Mutating a minibinder against an Activator of Hsp90 ATPase homologue

The target is an Activator of Hsp90 ATPase homologue 1/2-like C-terminal domain-containing protein from Elstera cyanobacteriorum.

Target sequence: MRWKTISIGVTDMTAALPLGTFARAGDFVDVQFDRFYSHPIDKVWRALTDPERLADWMGVSTVEAVVGGKIAMMIGSPGAMQGEILTWDAPNVLEFTWRNPTSPEAIVRYALTAEGAGTRMIFTHTHMPYTSSARMMPGWHWFFDRLGAALTGDAAAGLTYEALQDQYVATYELSGVRLGHCDA

Starting binder sequence: MSLKEKLLKLFKKFLLKEGKEKEPYPYFGMSEEEILEDSKYALEGMGISEEEARKIIKEAFEEVSQ

All structures and effects described here are computed predictions, and real binding may differ.

The first mutant is Ala42→Ser, in the binder's second helix, where alanine rests against target Met74 and Ala80. Affinity is expected to stay about the same, so the starting sequence remains the working design. The serine hydrogen bonds to the backbone of target Met73 and Met81, but binder Glu44 loses its bond to target Gln82. The new bonds may only repay that loss and the cost of removing water from a hydroxyl.

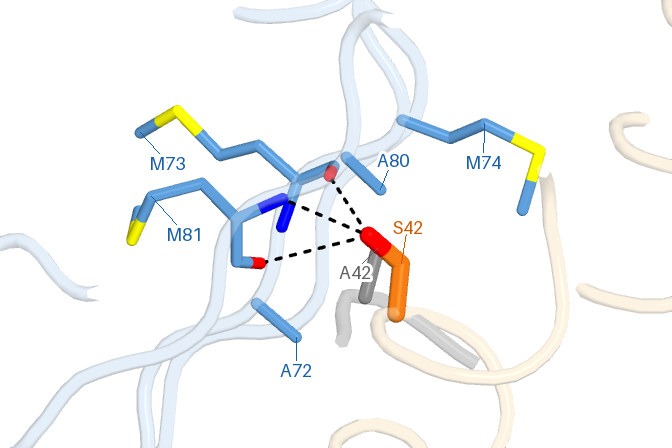
Ala42→Ser beside target Met73, Met74, Ala80 and Met81, with the old side chain gray, the new one orange and target residues blue. Dashes in these pictures mark polar contacts in a single prediction; the text follows the consensus of the predictions, so the two can differ.

Leu3→His changes a first-helix residue that lies against target Thr62. It is expected to reduce affinity sharply and is dropped. Histidine only grazes target Val60, Ser61 and Thr62, suggesting that a flat, polar ring cannot replace leucine's hydrophobic fit.

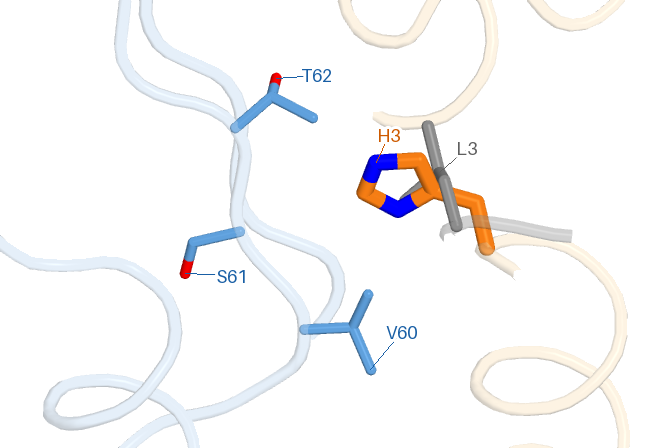
Leu3→His near target Val60, Ser61 and Thr62.

Glu21→Leu + Glu23→Lys + Pro24→Lys alters the loop after the first helix. Glu21 has no lasting contact, Glu23 touches target Trp142, and Pro24 meets target Trp142 and Tyr161. The combination is computed to be very unfavorable. The binder shifts, and none of the new residues holds on to the target. Losing the rigid proline and making the loop more positive could both contribute.

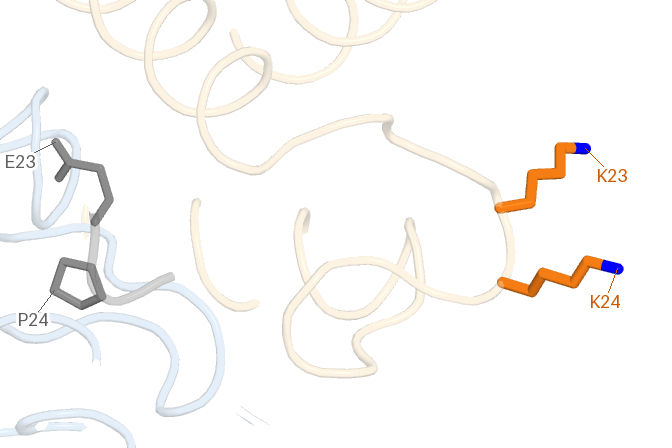
Pro24→Lys and Glu23→Lys, with the old binder superimposed on the new pose.

Leu7→Tyr + Glu21→Asp replaces a first-helix leucine touching target Val60 and shortens the free loop glutamate. This is expected to hurt badly. The binder can no longer be placed reliably, so contacts offer no explanation, though tyrosine may be too bulky for the site.

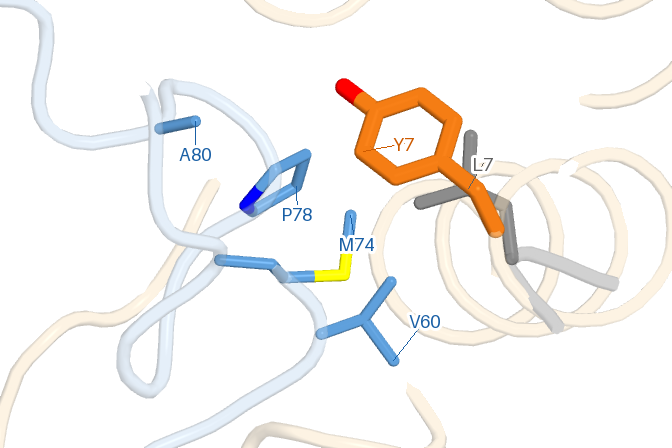
Leu7→Tyr with target Val60, Met74, Pro78 and Ala80.

In Leu3→Ala + Glu44→Asp, the original leucine contacts target Thr62, and the second-helix glutamate hydrogen bonds to target Gln82. The pair is expected to reduce affinity and is set aside. Both interactions disappear, probably because the shorter side chains cannot reach their partners.

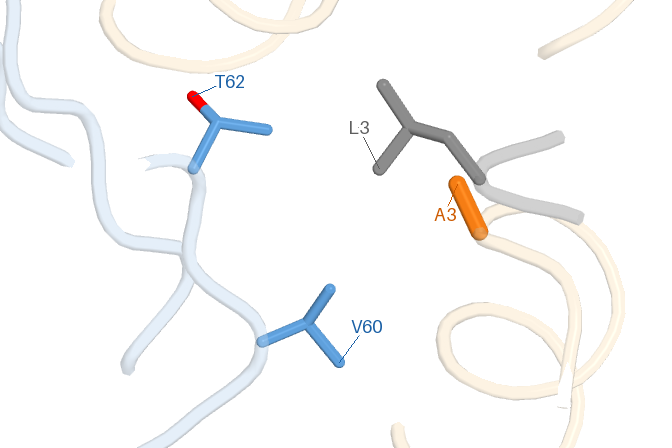
Leu3→Ala beside target Val60 and Thr62.

Tyr41→Val removes a second-helix ring that spreads over target Met81, Gln82, Arg99, Asn100 and Pro101. The mutation is expected to enhance affinity and enters the working design. Valine keeps a backbone hydrogen bond to target Gln82 and adds contact with Ala80, while giving up Arg99 and Pro101. These contacts do not readily explain the gain; perhaps a compact residue lets the helix settle more comfortably.

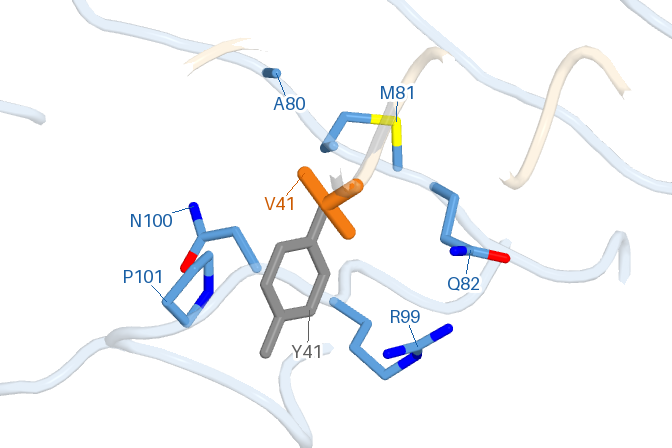
Tyr41→Val among target Ala80, Met81, Gln82, Arg99, Asn100 and Pro101.

Next comes Leu10→Phe + Lys17→Gly + Gly45→Val. Leu10, in the first helix, touches target Val60 and Met74, loop residue Lys17 has no stable partner, and Gly45, in the second helix, only skims the surface. The result is computed to be favorable, and all three are carried forward. Phe10 extends to target Ile75, Val45 nestles against target Lys70, Ala72 and Gln82, and Gly17 stays free. Better filling at both helices is a plausible cause, but no single mutation can be credited.

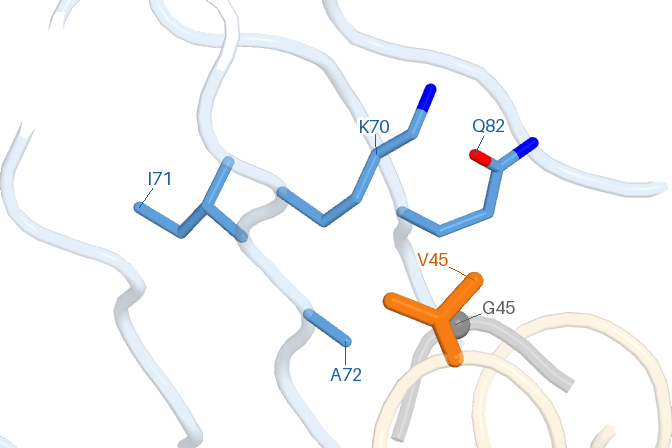
Gly45→Val beside target Lys70, Ile71, Ala72 and Gln82.

Tyr25→Asn + Phe28→Tyr returns to the loop. In the working design, Tyr25 lies against target Gly76, Ser77, Arg135 and Phe143 and hydrogen bonds to the backbone of Ser77 and Arg135, while binder Phe28 makes no regular contact. The mutant is expected to hurt. Asn25 merely brushes target Gly76, and binder Tyr27 and Met30 let go of target Ser77, although Tyr28 reaches target His181. The Tyr25 ring may organize the surrounding loop.

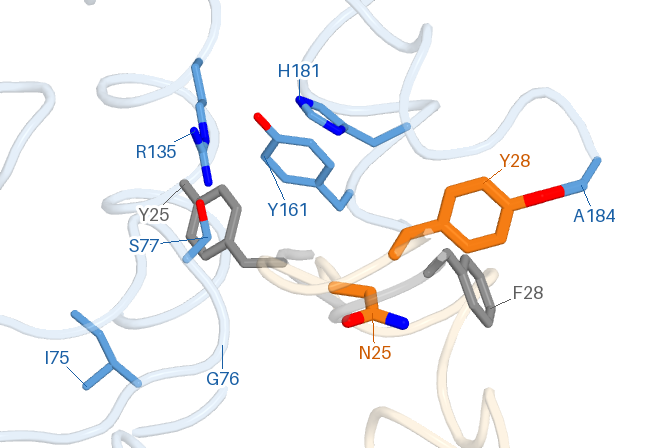
Tyr25→Asn and Phe28→Tyr with target Gly76, Ser77, Arg135 and His181.

Lys22→Asn + Tyr25→Asn pairs the same tyrosine replacement with a change to a loop lysine that lightly touches target Trp142. It is computed to be unfavorable. Asn22 gains a backbone hydrogen bond to target Trp142 and a contact with target Thr160, yet the same loop contacts vanish as before. That repetition points to the loss of Tyr25 as the likely cause.

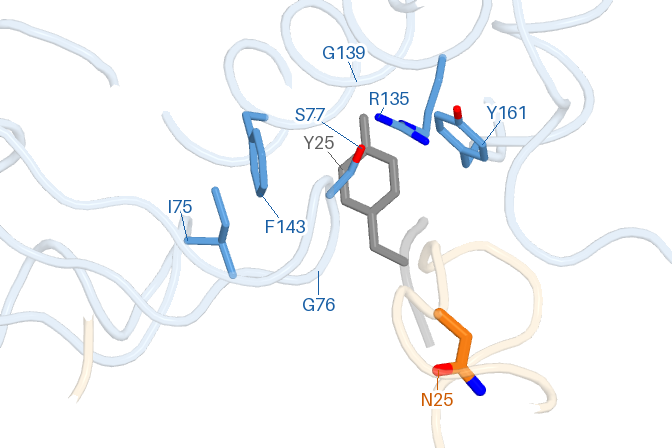
Tyr25→Asn near target Gly76, Ser77, Arg135 and Phe143.

Phe14→Met + Ala42→Ser changes a first-helix ring lying on target Ile75 and Gly76, along with the alanine against target Ala80. Together they are expected to help, and both join the working design. Met14 retains target Gly76, Ser42 hydrogen bonds to target Gln82 and the Met81 backbone, and binder Tyr25 gains target Ile75 and Gly139. Since serine alone was neutral earlier, the benefit may come from methionine making room for the loop, from serine's changed surroundings, or from both.

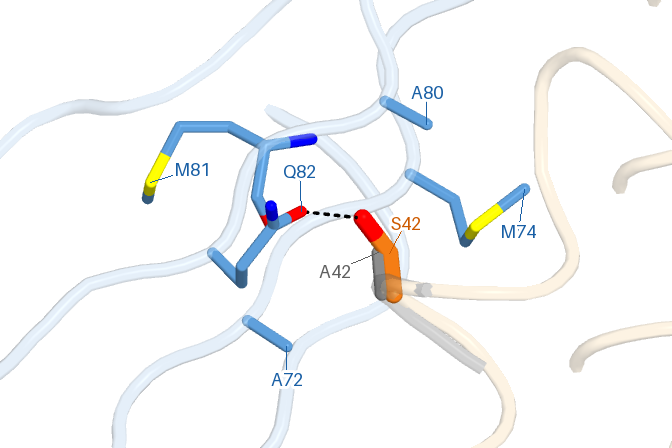
Ala42→Ser with target Ala80, Met81 and Gln82.

Phe10→Trp + Ser42→Met enlarges the ring on target Val60, Met74 and Ile75 and replaces the serine bonded to target Met81 and Gln82. A large reduction in affinity is expected. Trp10 adds target Gly76 and Met42 reaches target Met74, but the serine's hydrogen bonds are gone and binder Phe11 loses Met74. The extra bulk may displace neighbors that already fit well.

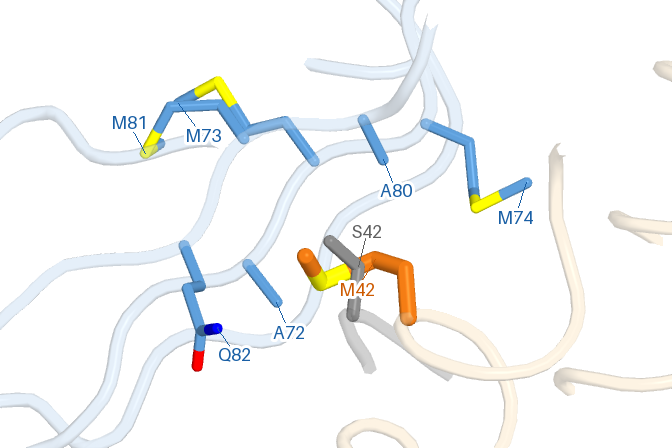
Ser42→Met among target Met74, Ala80, Met81 and Gln82.

Glu21→Lys + Lys22→Arg + Asp38→Val changes three charged residues. Glu21 now touches target Trp142 and forms a salt bridge with target Arg146, Lys22 pairs with target Glu162, and Asp38, in the second helix, meets target Pro78. The mutant is computed to be strongly unfavorable. Arg22 bonds to target Gln165 and Asp166, and Val38 to the backbone of target Ala80, but the Arg146 bridge is lost and binder Tyr25 loosens. Charge reversal near the target arginine is a reasonable suspect, though it is not tested alone.

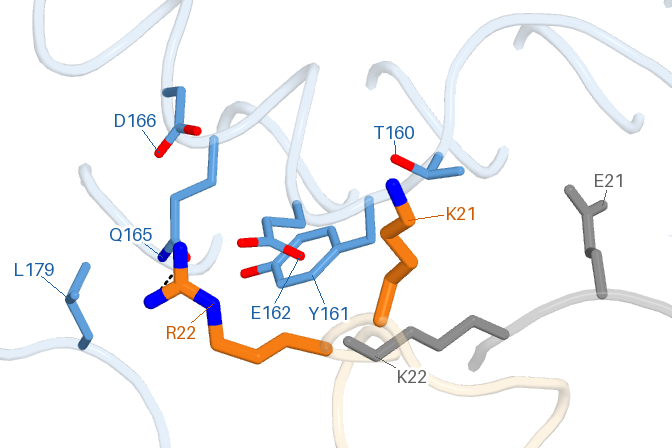
Lys22→Arg and Glu21→Lys near target Glu162, Gln165 and Asp166, with the old binder superimposed on the new pose.

In Glu23→Ala + Pro24→Glu + Asp38→Asn, the glutamate grazes target Trp142, the proline sits on target Trp142 and Tyr161, and the aspartate touches target Pro78. This set is expected to hurt greatly. Ala23 picks up target Tyr161, but Glu24 keeps only Trp142, Asn38 makes only faint contact, and binder Tyr25 loses part of its packing. Without proline, the loop may present that tyrosine less well.

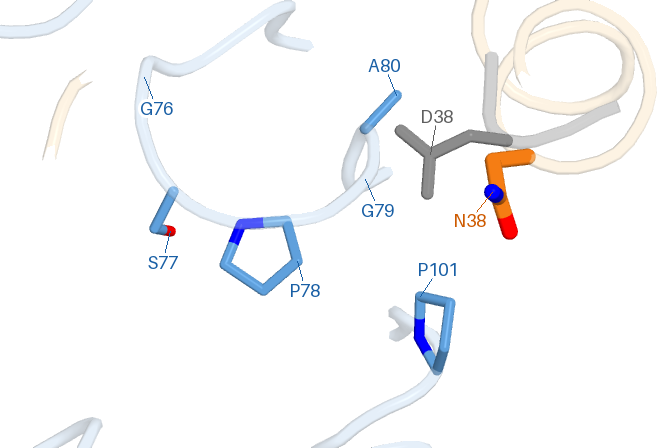
Asp38→Asn near target Pro78, Ala80 and Pro101.

Phe10→Met puts a flexible chain in place of the ring covering target Val60, Met74 and Ile75. It is expected to reduce affinity. Methionine keeps the first two contacts but misses Ile75, as now does binder Tyr25. Phenylalanine's breadth seems to suit this patch better.

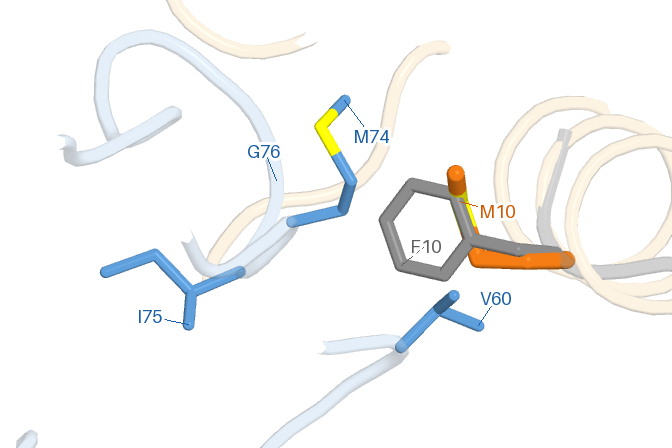
Phe10→Met beside target Val60, Met74, Ile75 and Gly76.

Pro24→Met changes only the proline resting on target Trp142 and Tyr161. The swap is computed to be unfavorable. Methionine keeps both partners and adds target Gly139 and Phe143, but binder Lys22 loses its salt bridge and Tyr25 its hydrogen bond to target Arg135. Proline's hold on the loop's shape probably matters more than added surface contact.

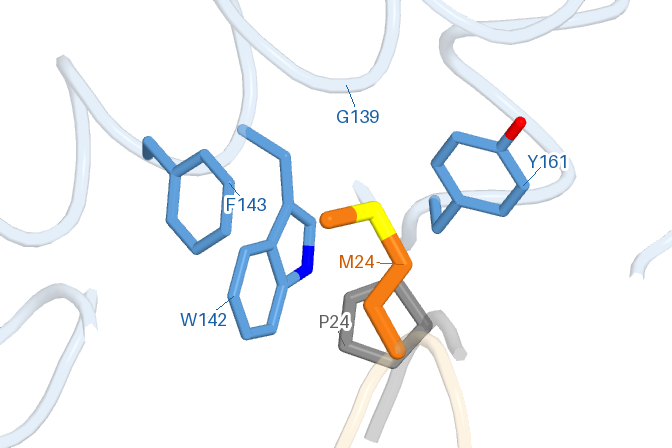
Pro24→Met with target Gly139, Trp142, Phe143 and Tyr161.

Leu7→Phe + Asp38→Pro alters residues touching target Val60 and Pro78, respectively. It is expected to reduce affinity severely, and no trustworthy binding arrangement emerges. An aromatic ring may crowd position 7, or proline may disturb the second helix.

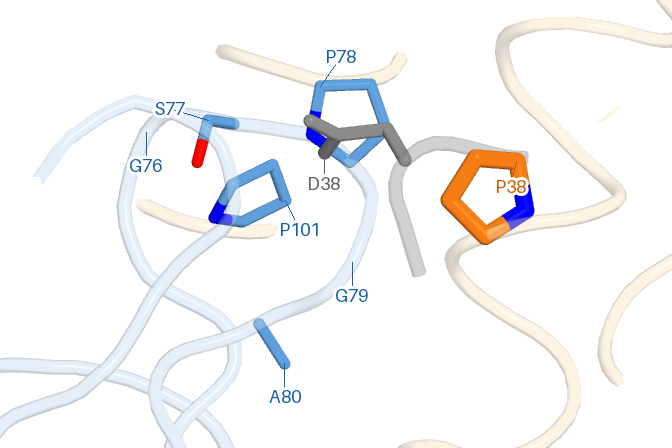
Asp38→Pro near target Ser77, Pro78, Gly79 and Ala80.

Leu7→Asp + Glu23→Gln + Leu43→Glu replaces the leucine on target Val60, the glutamate skimming target Trp142 and a second-helix leucine on target Met74. The outcome is computed to be highly unfavorable. The binder's position is too uncertain to read contacts from, but placing charges against hydrophobic surface is likely to be costly.

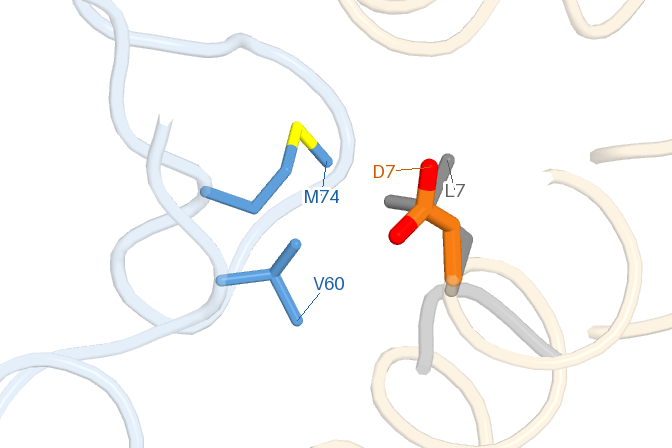
Leu7→Asp beside target Val60 and Met74.

The best design overall carries Leu10→Phe + Phe14→Met + Lys17→Gly + Tyr41→Val + Ala42→Ser + Gly45→Val. Its interface is predicted with confidence, and the mutations together are expected to enhance affinity greatly over the start.

Final binder sequence: MSLKEKLLKFFKKMLLGEGKEKEPYPYFGMSEEEILEDSKVSLEVMGISEEEARKIIKEAFEEVSQ

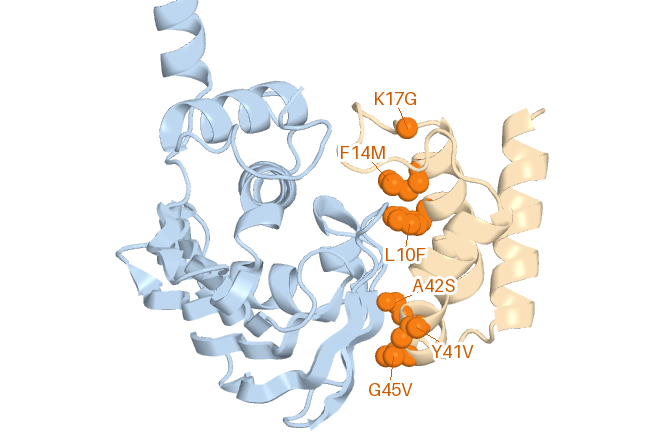
The final complex, with the target pale blue, the binder pale orange and side chains that differ from the start as orange spheres.

The predictions favor a binder that covers target Val60, Thr62, Met74 and Ile75 with well-sized hydrophobic side chains: Leu3, Leu7, Phe10, Phe11, Leu43 and Met46. Along target Ala72 and Ala80 to Gln82, they favor compact residues, with valine at binder positions 41 and 45 and a small residue such as serine at 42. Of the retained mutations, only Tyr41→Val shows a predicted benefit on its own.

In the binder's loop, the predictions favor Pro24 against target Trp142 and Tyr161, and Tyr25 reaching between target Gly76 and Arg135, with Glu21 and Lys22 matching the charges of target Arg146 and Glu162. They disfavor mutants with histidine or alanine at binder position 3, aromatic or charged residues at 7, added bulk at 10 and 42 together, or replacements for Pro24 or Tyr25. A side chain that gains contacts is best avoided when its neighbors lose their hold as a result.